Client: The target is the polymerase beta nucleotidyltransferase domain-containing protein from Conservatibacter flavescens.
Target sequence: MMFGLTQRVIDKINTVFMAYPEVEKVIIYGSRAKGTFREGSDIDLAMIGEHLNENLRSRIYWQLDDLDTPYLFDLSLLSSITNEKLIADIKRDGQPFYIKNKENE
Starting binder, a nanobody, with each chain numbered sequentially as shown: QVQLQESGGGLVQAGGSLRLSCAASAALDDNYLVGWYRQAPGKERAAAAAAITGGGSAAADSVKGRFTISRDNAKNTVYLQMNSLKPEDTAVYYCAALDLGPTLADYWGQGTQVTVSS

In silico complex, binder last:
């Protein structure tokens, strides 16, 4: 388990990200990244990628929401976050959740 | 350009400890998330530990409470303290600085072998 999530749940989430080459990295933040989560805590994710946009974020969000998991997702584009405190929290507490494999590219 | 160099790997008996070092050739600003990763033989690269920036902890239950990340900013160095080592911790350990900005200029070290014998 990582971040209070089973490997099966993590694999389901990352399978969604792998379908979008625009997603370069995903950072988990919030209570699950800090280890202060409760059983029902949201999964807070910030995506990084030069070619990501709100249309892609929305499509990815609904695929995550449609997974057969009991979790609620908070999905953002890191580049679109303007709240300075949230940015600082992500830089302080954030951890890598997904990194696009660029091998042989 | 920043170069990352891992050191401190080696052969250790189960239950032992190692401290890995990741020396950066220049200071990295807060737009980089520095962490450790590992790749076991025949496996894809996986996170060995999350970068601990502030109150964070190791992400994976398999290493939780055993692995700790720390920093010495004066030396541009990030450490991975590995305690209570198990044979399944045998892997090549990589240091990486992940760019959180728009440039996406990630840096990876060359890796250091850790072998834990039973």
């Amino acid at each position: 388990m990582m971040f209070g999530l089973t490997q099966r749940v993590i694999d389901k989430i990352n399978t969604v990200f792998m379908a979008y080459p625009e997603v370069e990295k995903v950072i988990i933040y919030g209570s699950r990244a800090k280890g202060t989560f409760r059983e029902g805590s949201d999964i807070d994710l910030a995506m990084i990628g030069e070619h990501l946009n709100e249309n892609l974020r929305s499509r990815i969000y609904w695929q995550l929401d449609d997974l057969d998991t009991p979790y609620l997702f908070d999905l953002s584009l890191l580049s679109s976050i303007t709240n300075e405190k949230l940015i600082a929290d992500i830089k302080r507490d954030g951890q890598p959740f997904y990194i696009k494999n660029k091998e042989n590219e | 350009q920043v170069q990352l160099q891992e050191s401190g790997g080696g052969l250790v008996q189960a239950g032992g400890s190692l401290r890995l070092s990741c020396a950066a050739s220049a200071a990295l600003d807060d737009n980089y998330l520095v962490g450790w990763y590992r790749q076991a033989p025949g496996k894809e690269r996986a996170a060995a530990a999350a970068a601990i920036t502030g109150g964070g902890s190791a992400a994976a239950d398999s290493v939780k409470g055993r692995f700790t990340i720390s920093r010495d900013n004066a030396k541009n160095t990030v450490y991975l303290q590995m305690n209570s080592l198990k044979p399944e911790d045998t892997a090549v350990y990589y240091c990486a600085a992940l760019d959180l900005g728009p440039t996406l200029a990630d840096y990876w070290g060359q890796g250091t072998q850790v072998t834990v014998s039973s």
Everything said here about structure and binding is computed, not measured. Is the N31Y+T53Q candidate predicted to bind the target more strongly?

Consultant: No, it is predicted to bind far more weakly, so the parent sequence stays as it is. N31 is in CDR1 and hydrogen-bonds to target K91. T53, in CDR2, uses its side chain to hydrogen-bond to the backbone of that same lysine. With both replaced by larger side chains, the model no longer settles on a reliable placement. Crowding around K91 is a possible reason, but the pair doesn't show which substitution matters more.

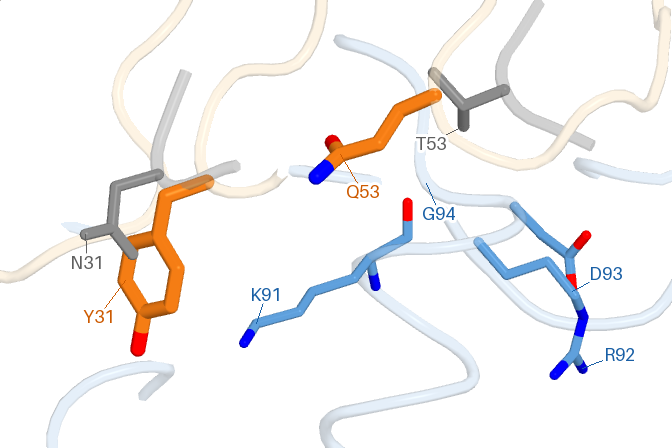
Close-up of N31Y+T53Q, with the old side chains gray, the new ones orange and target residues K91, R92, D93 and G94 blue. Each close-up shows one of several predicted models, with close polar atoms joined by dashes; only those that persist from model to model count as bonds in the text.

Client: Can you tell me whether T53S+A58S improves or worsens binding to the target?

Consultant: It worsens it, by a large margin in the predictions, and the parent sequence is kept. Both positions are in CDR2. T53 holds the backbone of target K91 through its side chain, while A58 has no lasting contact with the target. The changed binder has no dependable predicted placement. Serine keeps threonine's hydroxyl and adds only a small polar group at 58, so the contacts don't explain so large a loss.

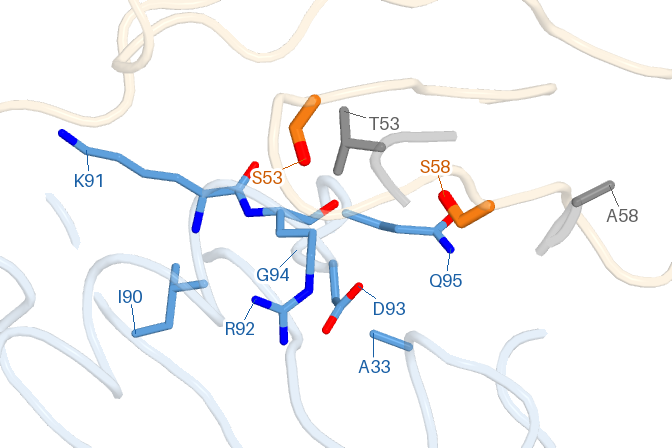
Close-up of T53S+A58S, the variant laid onto the earlier design's pose, with target residues including K91, G94 and Q95.

Client: In what direction, if any, would D30S+A59W move binding to the target?

Consultant: Downward, and far down, according to the predictions; the parent sequence is unchanged. In CDR1, the acidic D30 lies against target K91 and forms a salt bridge with it. In CDR2, the small A59 rests against target M2 and F3. After the two substitutions the predicted placement is unreliable. Serine has no charge to pair with the lysine, which may contribute, but the bulky tryptophan arrives at the same time and the two effects can't be separated.

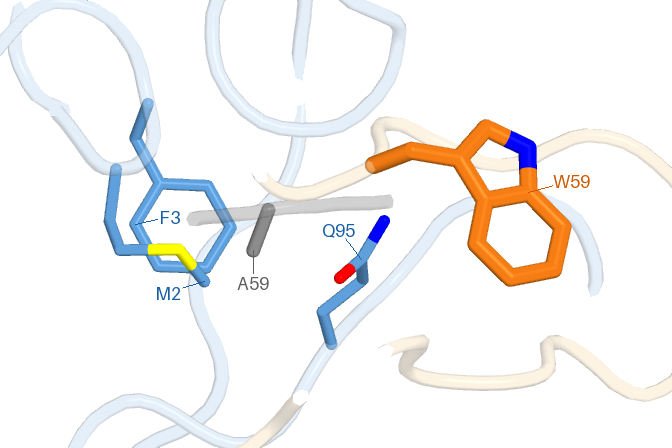
Close-up of A59W, with target residues M2, F3 and Q95.

Client: How does T53I+D99E alter the way the binder recognises the target?

Consultant: Recognition is predicted to worsen, plainly though not drastically, and the parent sequence stays. I53 loses the side-chain hydrogen bond to the backbone of target K91 and only brushes target R92 and G94. In CDR3, E99 keeps the bond that D99's backbone makes to target K25. The binder's A58 also gains contact with target F3. Isoleucine can't hydrogen-bond through its side chain, which is a plausible reason for the drop, though the longer acid at 99 could share the blame.

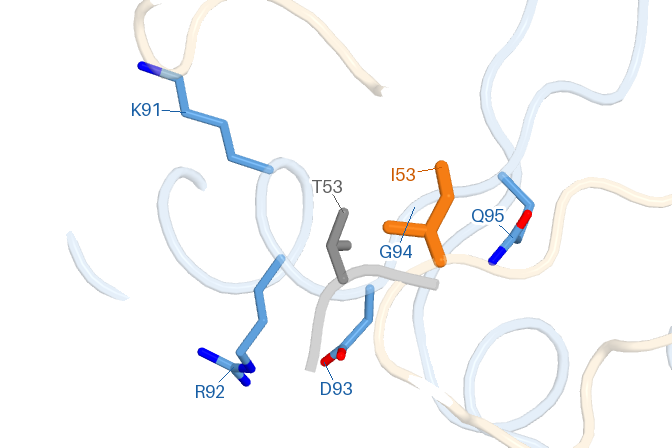
Close-up of T53I, with target residues K91, R92, D93, G94 and Q95.

Client: Is the L98D candidate predicted to bind the target more strongly?

Consultant: No, it is predicted to bind far more weakly, and the parent sequence is retained. L98 is in CDR3, where its greasy side chain lies against target K25, P96 and I99. With aspartate there, no trustworthy placement is predicted. This is a single substitution, so the loss belongs to position 98. The likely reason is that a charged side chain is a poor match for the nonpolar surface of P96 and I99, even with a lysine close by.

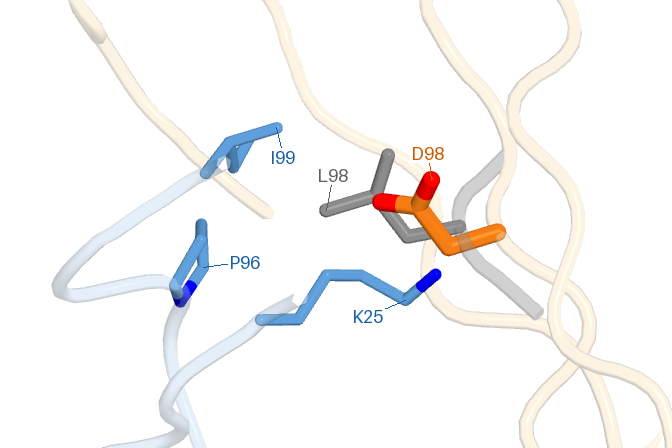
Close-up of L98D, the variant laid onto the earlier design's pose, with target residues K25, P96 and I99.

Client: Can you tell me whether A50D+G54P improves or worsens binding to the target?

Consultant: It improves it, according to the predictions, and this candidate becomes the new parent sequence, carrying D50 and P54. Both positions are in CDR2. A50 was in contact with target Q95 and G54 only grazed target R92; neither replacement holds a lasting contact of its own. Instead, the whole pose shifts. The binder's framework residue A48 now meets target F97, Y98 and I99, while Y37 loses I99, D61 loses M1 and T53 gives up its bond to the K91 backbone. The benefit may come from this new placement, but the pair doesn't show which substitution drives it.

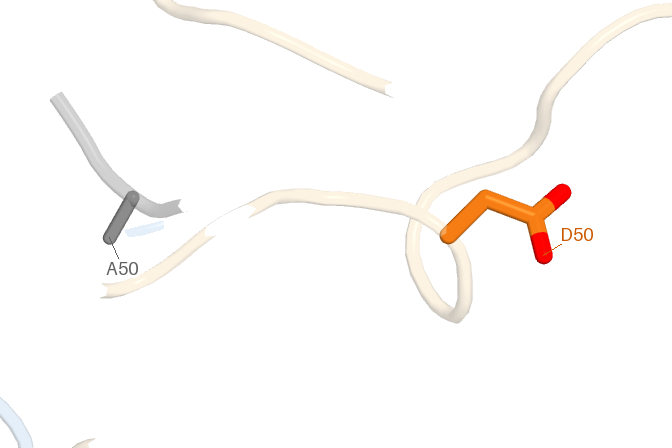
Close-up of A50D, the old binder laid onto the new pose, with no target residue close enough to be drawn.

Client: In what direction, if any, would A58S move binding to the target, now that it is made alone on the new parent?

Consultant: In no clear direction; predicted binding stays about level, and the parent sequence is kept. In the shifted pose, A58 forms a backbone-to-backbone hydrogen bond with target F3. S58 loses that bond and makes only slight contact with target A33 and K34. Why the loss costs nothing isn't clear from the contacts.

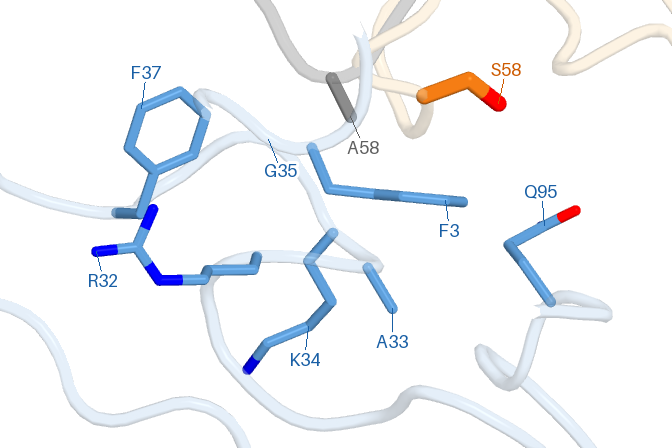
Close-up of A58S, with target residues including F3, A33, K34 and F37.

Client: How does A59Q alter the way the binder recognises the target?

Consultant: Recognition is predicted to be essentially unchanged, so the parent sequence stays. In this pose A59, in CDR2, has only a marginal contact with target M1, and the longer, polar glutamine does no more. Nearby, the binder's P54 picks up contact with target Q95. The side chain at 59 probably matters little here because it has so little to do with the target.

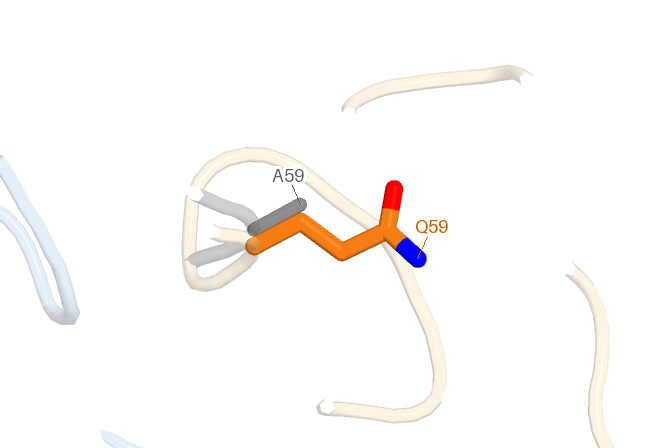
Close-up of A59Q, with no target residue close enough to be drawn.

Client: Is the N31Y candidate, without any change at T53, predicted to bind the target more strongly?

Consultant: No, it is predicted to bind far more weakly, and the parent sequence is unchanged. N31 hydrogen-bonds to target K91; Y31 lies against that lysine instead. Meanwhile the neighbouring D30 loses both its contact and its salt bridge with K91, and A48 loses target Y98. There are gains: T53 bonds to target Q95, L98 reaches P96 and L100 reaches K91. They don't make up the difference. The larger aromatic ring may be crowding D30 away from its charged partner.

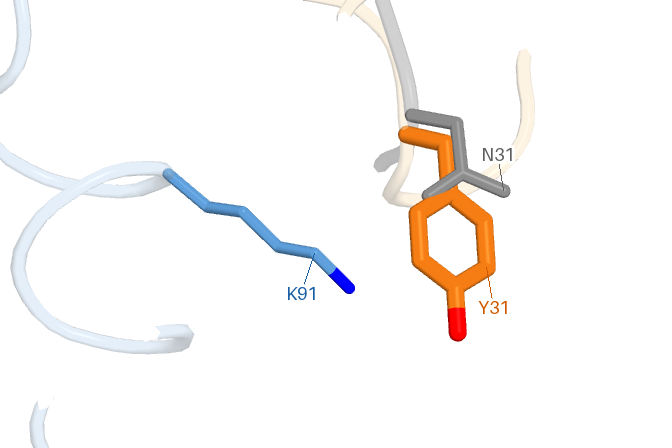
Close-up of N31Y, with target residue K91.

Client: Can you tell me whether G56S+L98F improves or worsens binding to the target?

Consultant: It worsens it severely in the predictions, and the parent sequence is kept. G56, in CDR2, has no lasting target contact, while L98 lies against target K25 and I99. The double change leaves no reliable predicted placement. Phenylalanine is nonpolar like leucine, so polarity can't be the problem at 98; its larger, flat ring may not fit. That remains tentative, because G56S was changed alongside it.

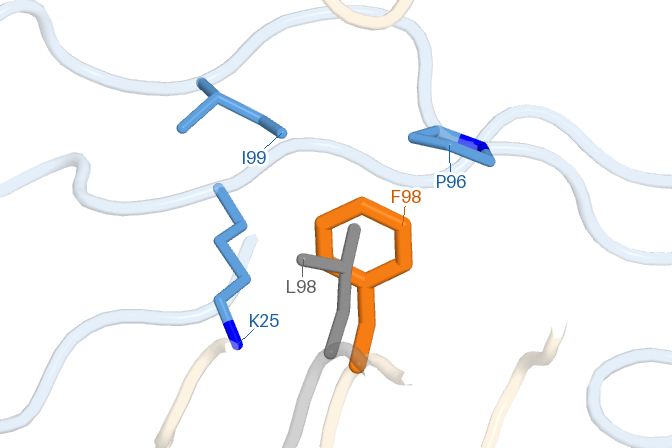
Close-up of L98F, with target residues K25, P96 and I99.

Client: In what direction, if any, would D99S move binding to the target?

Consultant: Upward, according to the predictions, so S99 joins D50 and P54 in the new parent sequence. D99 made a backbone hydrogen bond to target K25; S99 merely grazes K25 and I48. Around it, the binder's L100 gains target L78 and K91, and L33 gains I27 while giving up G94 and Q95. S57 also loses F37. The acid's charge is evidently not needed here, and the gain may come from the added leucine contacts.

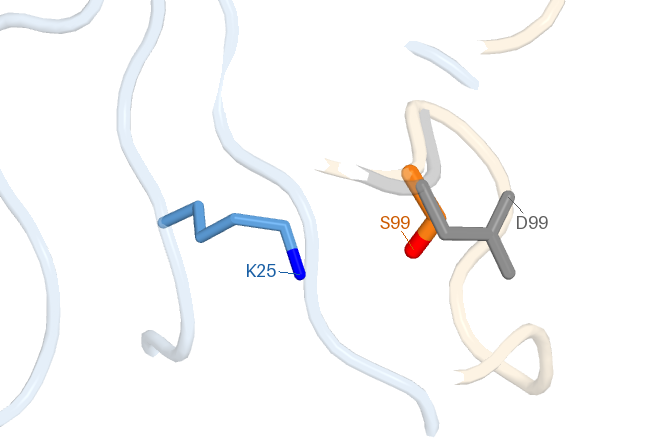
Close-up of D99S, with target residue K25.

Client: How does A58S alter the way the binder recognises the target on this newer parent?

Consultant: Recognition is again predicted to be about the same, and the parent sequence stays. This time S58 keeps the backbone bond to target F3, lies against that residue, and adds side-chain hydrogen bonds to the backbones of target R32 and G35. The binder's S57 also gains F37, and A60 gains M2. The longer list of contacts brings no predicted benefit, and the contacts alone don't say why.

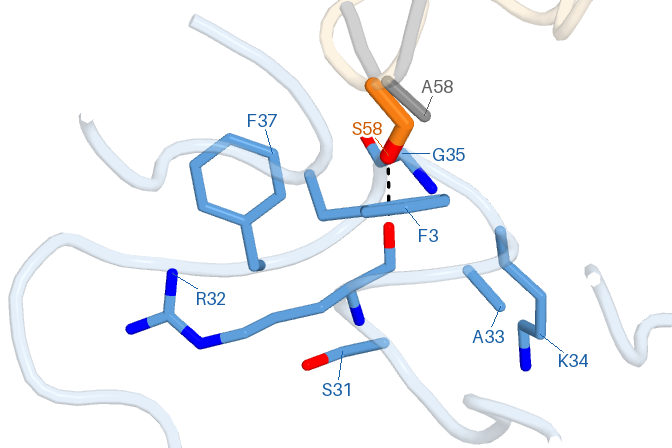
Close-up of A58S, with target residues including F3, R32, G35 and F37.

Client: Is the S57A candidate predicted to bind the target more strongly?

Consultant: No, its predicted binding is comparable, and the parent sequence is retained. S57, in CDR2, has only a glancing contact with target G35. A57 sits more closely against G35 and also meets target F37. Alanine drops the hydroxyl without penalty, which suggests that this polar group was contributing little.

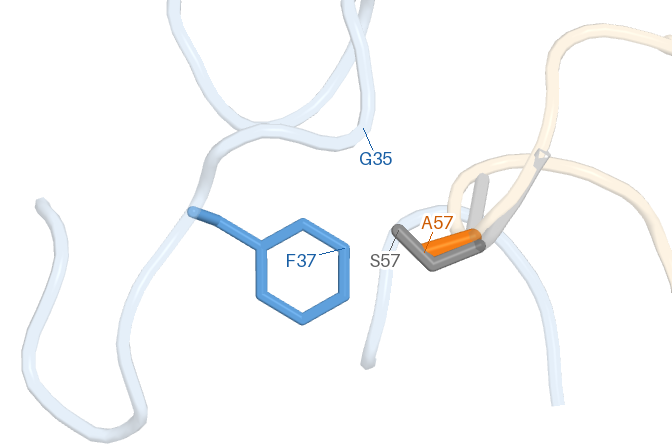
Close-up of S57A, with target residues G35 and F37.

Client: Can you tell me whether T103K improves or worsens binding to the target?

Consultant: Neither; the predictions look neutral, and the parent sequence is unchanged. T103, in CDR3, lies against target E50. K103 keeps that contact and adds a salt bridge, as expected when a positive side chain meets a negative one. The binder's L98 also gains target K25, and L100 gains I48. The contacts don't explain why none of this raises the predicted affinity; an extra salt bridge is evidently no guarantee of a gain.

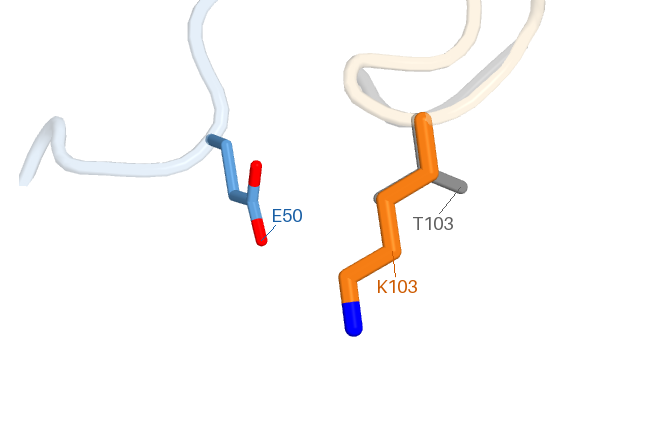
Close-up of T103K, with target residue E50.

Client: In what direction, if any, would S57K move binding to the target?

Consultant: It stays put, as far as the predictions can tell, and so does the parent sequence. Where S57 only skims target G35, K57 makes fuller contact with it, but finds no acidic partner. Alanine and lysine are both tolerated at 57, so this spot seems undemanding about size and charge.

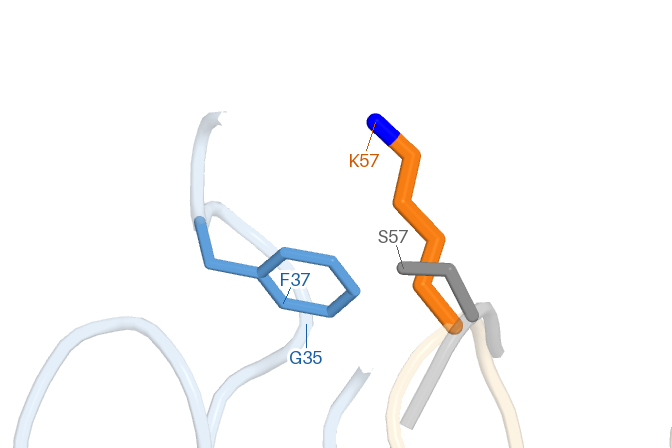
Close-up of S57K, with target residues G35 and F37.

Client: How does L98G+S99D alter the way the binder recognises the target?

Consultant: Recognition is predicted to worsen greatly, and the parent sequence is kept. L98 covers target P96 and I99, while S99 makes slight contact with K25 and I48. After the double change the model finds no dependable placement. Glycine has no side chain to cover the nonpolar patch, which is a likely contributor. The returning aspartate at 99 may add to the loss, and the pair can't settle the shares.

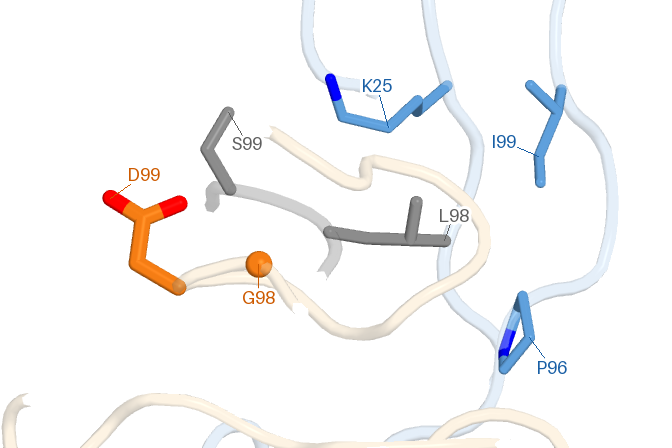
Close-up of L98G+S99D, the variant laid onto the earlier design's pose, with target residues K25, P96 and I99.

Client: Is the S99W candidate predicted to bind the target more strongly?

Consultant: No, it is predicted to bind about equally well, so the parent sequence stays. W99 regains the backbone hydrogen bond to target K25 that S99 lacks. Around it, contacts are traded: the binder's L33 gains G94 and Q95 but loses I27, Y37 gains I99, L100 loses K91 and P102 loses G49. These gains and losses may roughly cancel.

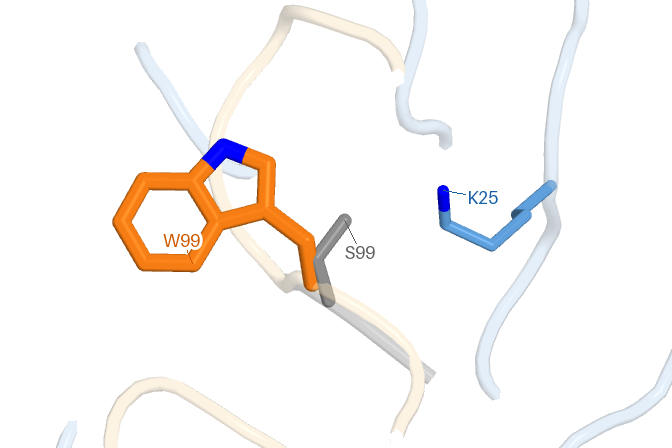
Close-up of S99W, with target residue K25.

Client: Can you tell me whether P54R+D106Y improves or worsens binding to the target?

Consultant: It worsens it, with a large predicted drop, and the parent sequence is unchanged. P54 touches target Q95 from CDR2, and D106, in CDR3, forms a salt bridge with target K25. The double change leaves no reliable placement. Tyrosine carries no negative charge to pair with K25, a reasonable suspect, but P54R could be responsible as well.

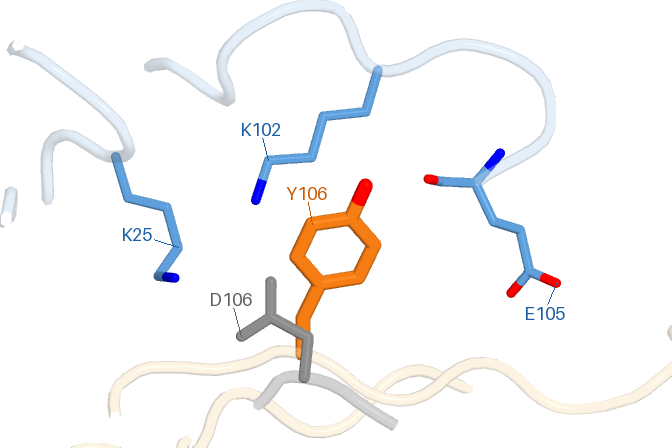
Close-up of D106Y, the variant laid onto the earlier design's pose, with target residues K25, K102 and E105.

Client: In what direction, if any, would A51E move binding to the target?

Consultant: Sharply downward in the predictions, and the parent sequence is kept. A51, in CDR2, makes only light contact with target M2 and P96, yet glutamate there leaves the binder without a trustworthy predicted placement. A long, charged side chain probably suits neither the limited room nor the nonpolar neighbours.

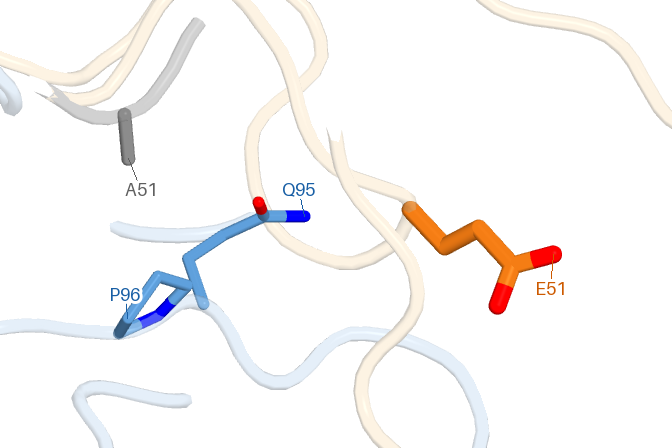
Close-up of A51E, the variant laid onto the earlier design's pose, with target residues Q95 and P96.

Client: Which design stands best overall, and what does this target want from a binder?

Consultant: The best is the starting nanobody with A50D+G54P+D99S, predicted to bind far more strongly than the start.
Final sequence: QVQLQESGGGLVQAGGSLRLSCAASAALDDNYLVGWYRQAPGKERAAAADAITPGGSAAADSVKGRFTISRDNAKNTVYLQMNSLKPEDTAVYYCAALSLGPTLADYWGQGTQVTVSS

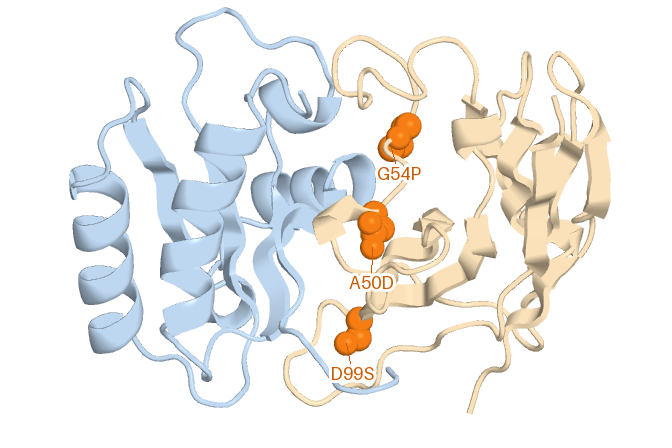
The whole final complex, target pale blue and binder pale orange, with the side chains that differ from the start as orange spheres.

Consultant: The predictions favor a greasy centre flanked by charge pairs. At 98, they favor leucine against target P96 and I99: aspartate alone is heavily penalised, and phenylalanine and glycine fail in pairs. L100 adds nonpolar contact with target I27 and L78, and A48 lies along P96 to I99, though neither was varied.

Around target K91, the predictions favor keeping N31, since tyrosine fails there both alone and in a pair. An acid at 30 suits this lysine, just as one at 106 suits target K25, but each was replaced only alongside another residue, so their individual worth is unproven. Position 51 wants to stay small and uncharged, judging from glutamate's failure.

Position 99 needs no acid: serine improves on aspartate, and tryptophan matches serine. Positions 57 and 103 tolerate the changes tried, as do 58 and 59 when changed alone in the later parents. T53 is less clear, because its substitutions all came in losing pairs, yet its bond to K91 disappears in the improved pose. D50 and P54 are best kept together, since their separate effects are unknown.

What to avoid, on these predictions, is charge against the P96 and I99 patch, bulk at 31, and the assumption that every added contact strengthens binding.